The target is a diamine N-acetyltransferase from Halomonas. The site is a largely helical surface with exposed aromatic and aliphatic side chains, bordered by loops, strands and several charged residues.

Target sequence: MKISLEPITKHNWDQVARLKVSDEQRQFVADNAYSIAESLFSEHSVARAICVGGEPVGFIMYESLAYAGKPREFNIYRLMVGRDFQHCGIGRKGMRLTLDALLEQEGARRITVCYVPGNDVASDFYKSLGFREVGVSNAEMVAEIVAETTTDASSSDLHC

The starting design is an 88-residue minibinder: MSDFFFFYLFGSRRRRRGMSDEEQFERIYEFFLELIKKAGASEPEARELFRAFEEILEEFDSMDDAINGLHMAQISFYFKRLDKKERR

In silico complex, binder last:
């Protein structure tokens, strides 16, 4: 299964916008049309299609916090996989690709996610990706990945 | 075997919390206007496009579907104007 993150373009936006979750999930997931429109307006957000074999099957969106004086901090705040493509590990792989790009190419030092407190499924999912819960903010659990700073990563002195 | 339903833990709830339907619609109109102007529409053109959308608004089954339709129209308009700017 070949999974890629692709920009939203004139060729794929309609297919991405039409991806749907189940009726039970709709109250917890922003419509992709709204998210795509927001990304066209916002200078701080990045929207990506999660593709299998080049075909859009999911969506992920994140923002840089540079506007708040935190140019190395990012928040991933939208993630969905279309109902017909769920249960195949696509969301996890899309998150992994996003985390790798942020940490390796964008110089991220902190990446956050938010979810409903007490949601064990979300908690387990994000912990398995390396997120650590750090507290509740605005009625949501906040979890983070903090990258190692610079220099001593190459010295091989371990303190753990 | 993996159940990754985490995608529904983020979403539109913030967008709707604490707002009447009128307030939500007004914010969406403002968002529509800004996006269409960013795509190169004049103010009168943007108002005409929104008015045309309003005329079919009752054909949607719910307010959520109508709002989704509006956003679909916004994106379509944006890419059509972008395509014209990139003409051969």

All structures and binding changes here are computed predictions, not measurements.

At the start, binder helix 3 lays H71, M72, I75, S76, Y78 and F79 across a target patch around W13, A33 and L40. Binder helix 1 meets target F41 through F31, E34 and K38, while a long N-terminal loop reaches toward target Y77 and F125. Each step mutates the template, meaning the best design so far, and is compared with it.

The F4D variant is thought to leave this binder about as able to bind the target as before. Loop residue F4 has no stable partner, whereas the aspartate meets target Q86 and H87 and hydrogen bonds to the H87 backbone. The binder also resettles, bringing its F6 against target L79 and its L9 against target Y126. These contacts yield no clear benefit, and the template stays.

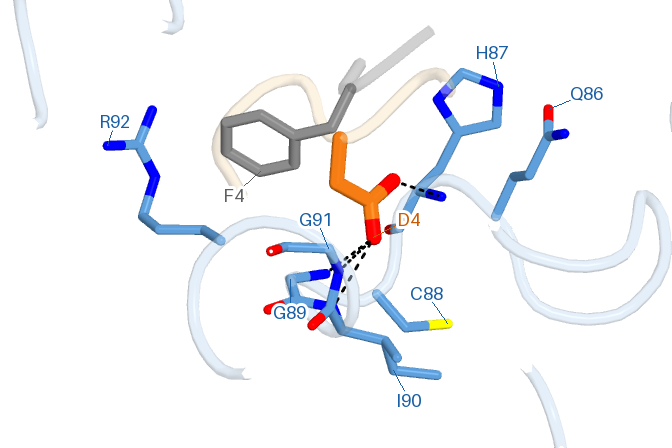
F4D near target Q86, H87 and C88, with the old side chain gray, the new one orange and target residues blue. Here and below, any dashes link polar atoms that lie close in one sampled model; the text follows the consensus of the predictions, so the two can differ.

M72K probably impairs binding. The helix 3 methionine spans target W13, A17, R18 and A33, but lysine keeps only W13. Putting a charge in a largely nonpolar spot beside an arginine plausibly costs something, at least in this template, so methionine is retained.

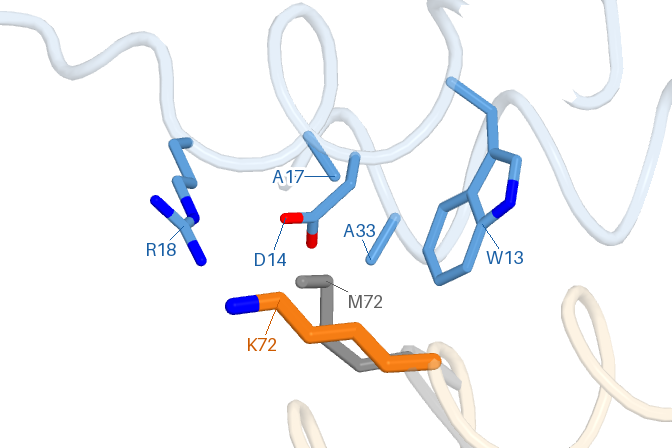
M72K with target W13, A17, R18 and A33.

Engineered into the template, R16Y/G18K/M19L is predicted to tighten binding. Binder R16 only grazes target R26, while the tyrosine rests against target A30 and Y34 in an adjusted pose. Loop positions 18 and 19 have no lasting contact before or after. The new aromatic packing is a reasonable explanation, but the mutations are not tested separately. All three carry forward.

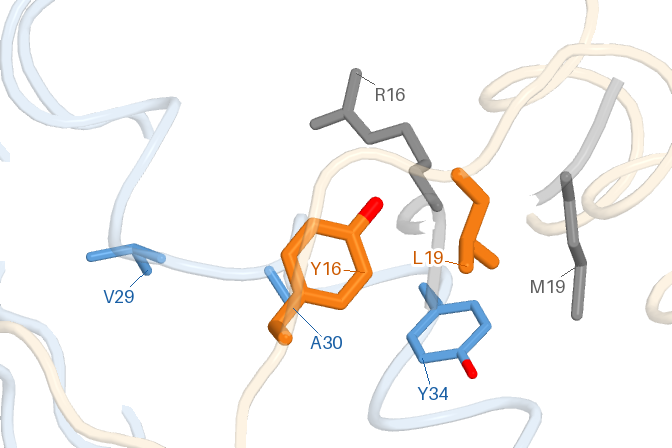
R16Y and M19L near target V29, A30 and Y34, with the old binder overlaid on the new pose.

The modelled outcome of E34A/Q74I is an improvement in target engagement. Binder position 34 touches target F41 as either glutamate or alanine, and position 74 exchanges a faint contact with target A37 for packing against F41. The pair may give that ring more hydrophobic surroundings from both helices. As the binder moves, its D64 forms a salt bridge with target R26 and its F79 reaches target L40. Both mutations join the template.

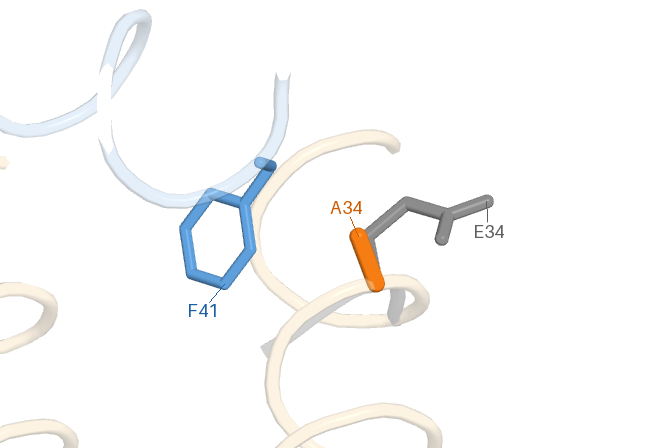
E34A beside target F41.

The predicted effect of R14S/F79H on binding is detrimental. Serine preserves the backbone hydrogen bond from binder position 14 to target E140 but loses the arginine's contact with target C114. Histidine at 79 still meets target T9, K10 and W13 but misses L40, and binder F31 slips off target Y34. Either the shorter side chain or the more polar ring could be responsible, and neither is kept.

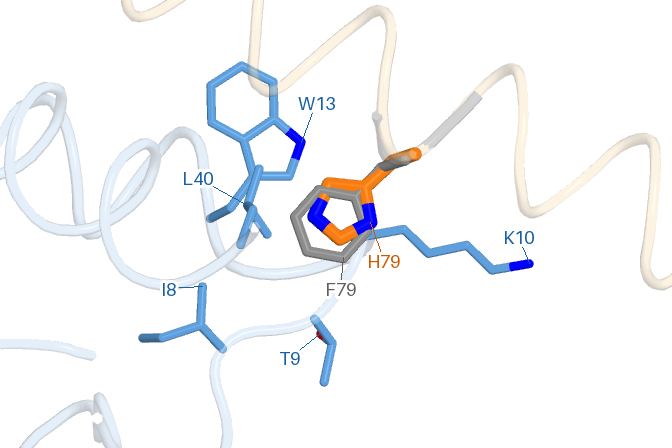
F79H with target I8, T9, K10, W13 and L40.

L9R/F10R/M72A probably weakens binding. Binder position 9 remains a marginal contact. Position 10 trades hydrophobic contact with target V29 and L79 for a salt bridge to E63 and a hydrogen bond to N75. Alanine at 72 reaches only target W13, and binder F79 loses target L40. The new polar interactions apparently cannot make up for the lost packing, so the template stands.

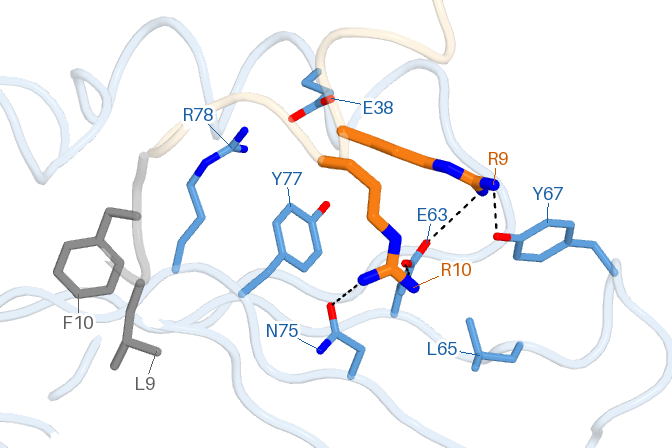
F10R and L9R near target E63, N75 and Y77, with the old binder overlaid on the new pose.

Introduced into the template, F6M/K38L/I74E is expected to loosen binding greatly. Binder position 6 gives up only tenuous contacts. Positions 38 and 74 both leave target F41 and merely brush target L40 and A37, respectively. Binder L35 also loses F41, and binder F31 loses target A37 and E38, although binder H71 picks up A37. Disrupted packing around F41, with a carboxylate replacing a hydrophobic neighbor, is a likely cause. The set is dropped.

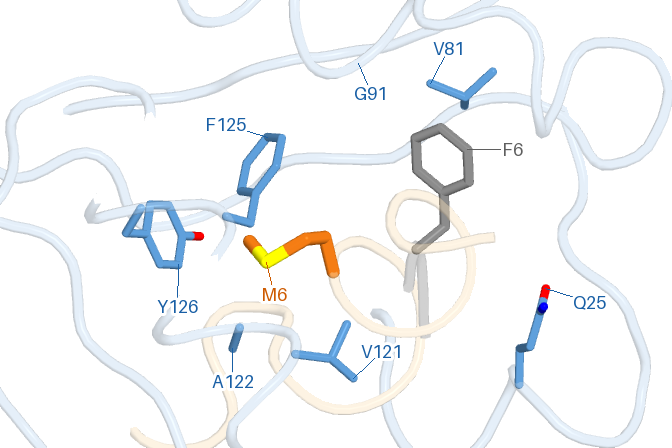
F6M with target Q25, V121, F125 and Y126.

For F5Y/F31L, the computed outcome is essentially no change in engagement. Binder position 5 lets go of target F125. Leucine at 31 holds target A37 and F41 but no longer covers Y34 and E38. The salt bridge from binder D64 to target R26 also goes, while binder L19 moves onto target Y34, perhaps compensating. The template keeps both phenylalanines.

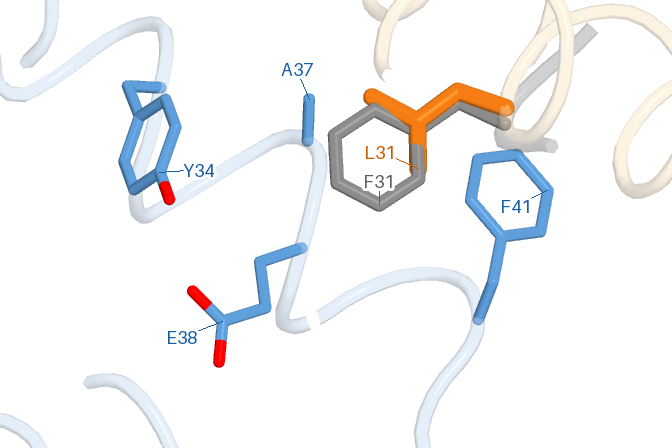
F31L with target Y34, A37, E38 and F41.

The modelled effect of R15S/A34W/I74T is strongly detrimental. Binder R15 has a salt bridge to target E63, packing with Y77 and a backbone hydrogen bond to R78, none of which survives with serine. Tryptophan at 34 still touches target F41, but the smaller, more polar threonine at 74 does not. Binder F31 and D64 also lose target A37 and R26, respectively. With both loop and helices affected, the cost cannot be assigned to one mutation, and none is kept.

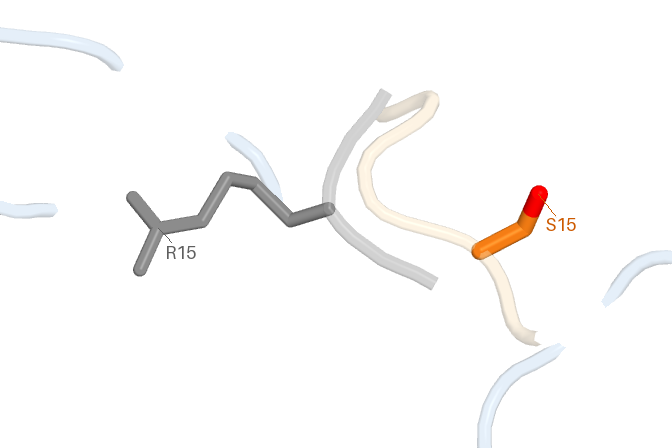
R15S, with the old binder overlaid on the new pose and no target residue close enough to draw.

The F5V/A34Y/L35M variant is thought to be less able to bind the target. Binder position 5 moves from target F125 to V121, and methionine at 35 keeps target F41 while adding A37. Tyrosine at binder position 34 loses the alanine's contact with F41, and binder F31 comes away from target Y34 and E38. Helix 1 may sit less well with this combination, which is discarded.

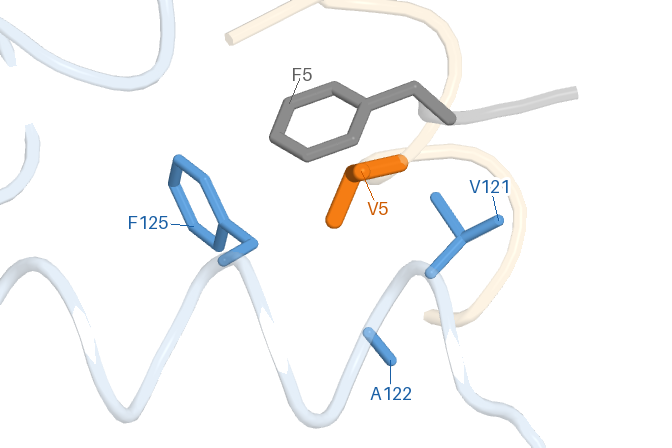
F5V with target V121, A122 and F125.

F31V/I74L probably impairs binding. Valine at 31 retains only target F41 from the broad surface that phenylalanine covers. Leucine at 74 loses F41 despite being as large as isoleucine, suggesting that shape matters along with hydrophobicity. Binder D64, Y78 and F79 also lose target R26, F41 and L40, respectively. The template is unchanged.

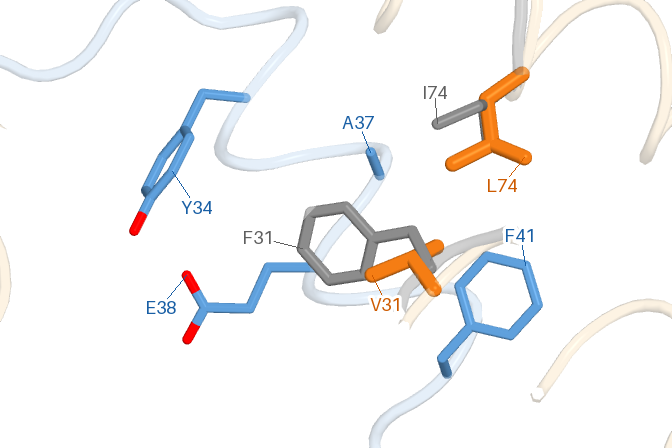
F31V and I74L with target Y34, A37, E38 and F41.

Built into the template, L35F is predicted to tighten binding. The phenylalanine actually touches target F41 less than the leucine does, so direct contact does not explain the gain. The binder repositions, however, and its K38 gains a hydrogen bond to the F41 backbone. The larger side chain may help indirectly by changing how helix 1 sits. L35F carries forward.

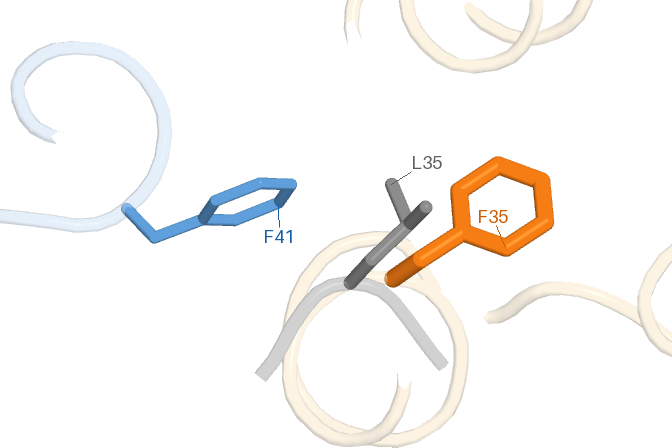
L35F beside target F41.

The F10Y variant is expected to bind about as well as the template. In the current pose, binder F10 has no consistent partner. Tyrosine finds target Y115, and binder R13 gains a hydrogen bond to target Y67. Such contacts may be worth little if the loop is mobile, and the mutation is not adopted.

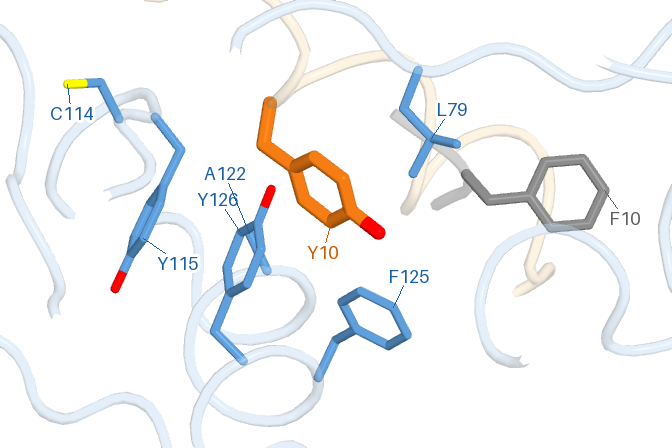
F10Y near target C114, Y115 and Y126, with the old binder overlaid on the new pose.

R17S probably makes no real difference to binding. Neither side chain holds a contact with the target from this loop position, which fits the result even though the binder moves. Arginine stays.

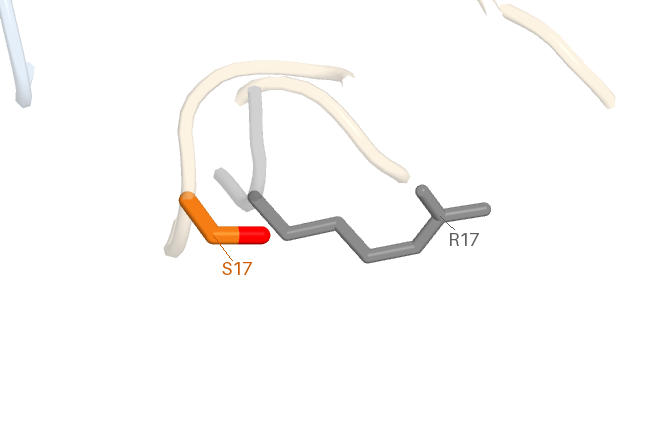
R17S, with no target residue close enough to draw.

Added to the template, D65E/S76A is predicted to preserve binding. Neither acid at binder position 65 engages the target, and alanine at 76 lies against target W13 as serine does, so the hydroxyl seems dispensable. A salt bridge between binder R27 and target E38 disappears without an evident net cost. Neither mutation is taken up.

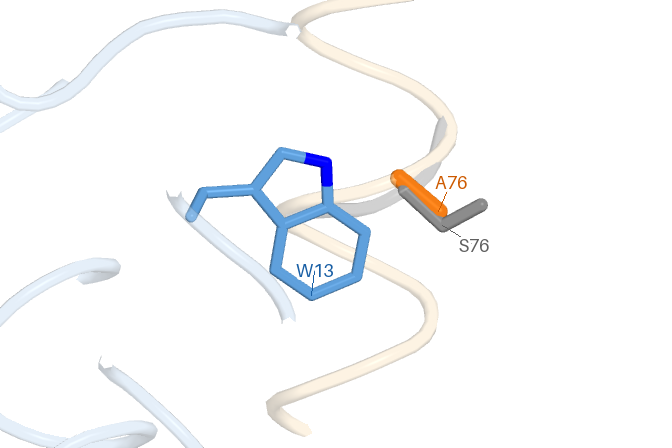
S76A beside target W13.

The computed outcome of M72K, tried on the present template, is no appreciable change in engagement. As in the earlier step, lysine keeps target W13 and loses A17, R18 and A33. This time binder N68 gains a hydrogen bond to target D31. That bond, or the mutations accumulated since, may cushion the loss. The template retains methionine.

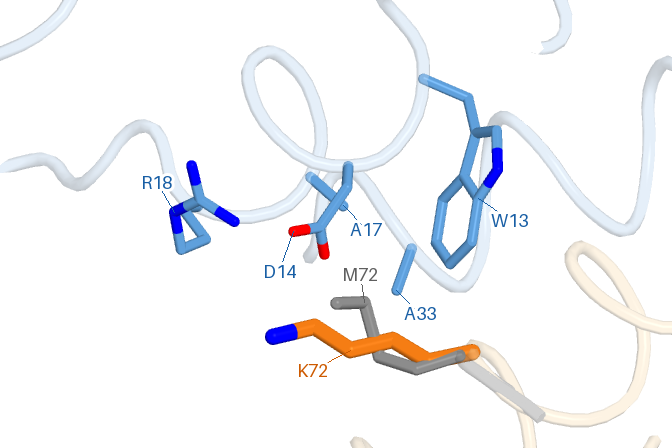
M72K with target W13, D14, A17, R18 and A33.

The best design overall is R16Y/G18K/M19L/E34A/L35F/Q74I. It is predicted to bind far better than the start, and its interface is modelled with confidence.

Final sequence: MSDFFFFYLFGSRRRYRKLSDEEQFERIYEFFLAFIKKAGASEPEARELFRAFEEILEEFDSMDDAINGLHMAIISFYFKRLDKKERR

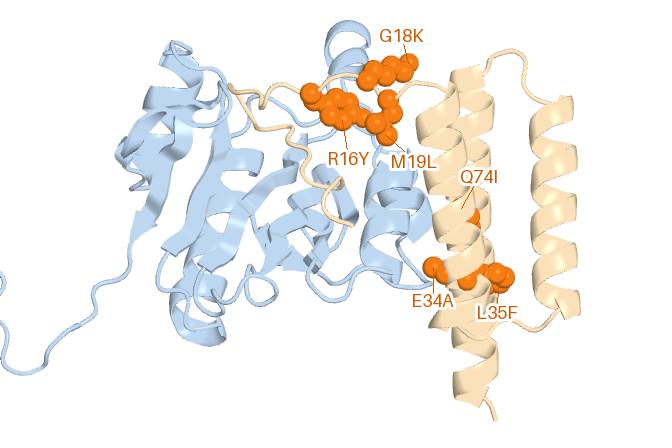
The whole final complex, with the target pale blue, the binder pale orange and side chains that differ from the start as orange spheres.

For this target, the predictions favor a well-fitted hydrophobic surround for its F41. On the binder, that means phenylalanine at 31, a small alanine at 34 and isoleucine at 74, supported by Y78 and by K38 bonding to the target backbone. Phenylalanine is preferred to leucine at 35, apparently for indirect reasons. Leucine at 31 is tolerated in the pairing tried. Combinations with valine at 31, a large aromatic at 34, or glutamate, threonine or leucine at 74 are disfavored, though none of these mutations is tested alone.

Along the target surface around W13, A33 and L40, the models favor keeping binder H71 and the nonpolar M72, I75 and F79, with a small residue at 76 and the acidic D83 and E86 paired with target K10. Lysine at 72 is at best neutral. In the binder loop, the favored design has an aromatic Y16, now against target V29, and R15 hydrogen bonding to the backbone of target A139. Loop partners change readily with the pose, so the predictions argue against giving up helix packing to gain contacts there.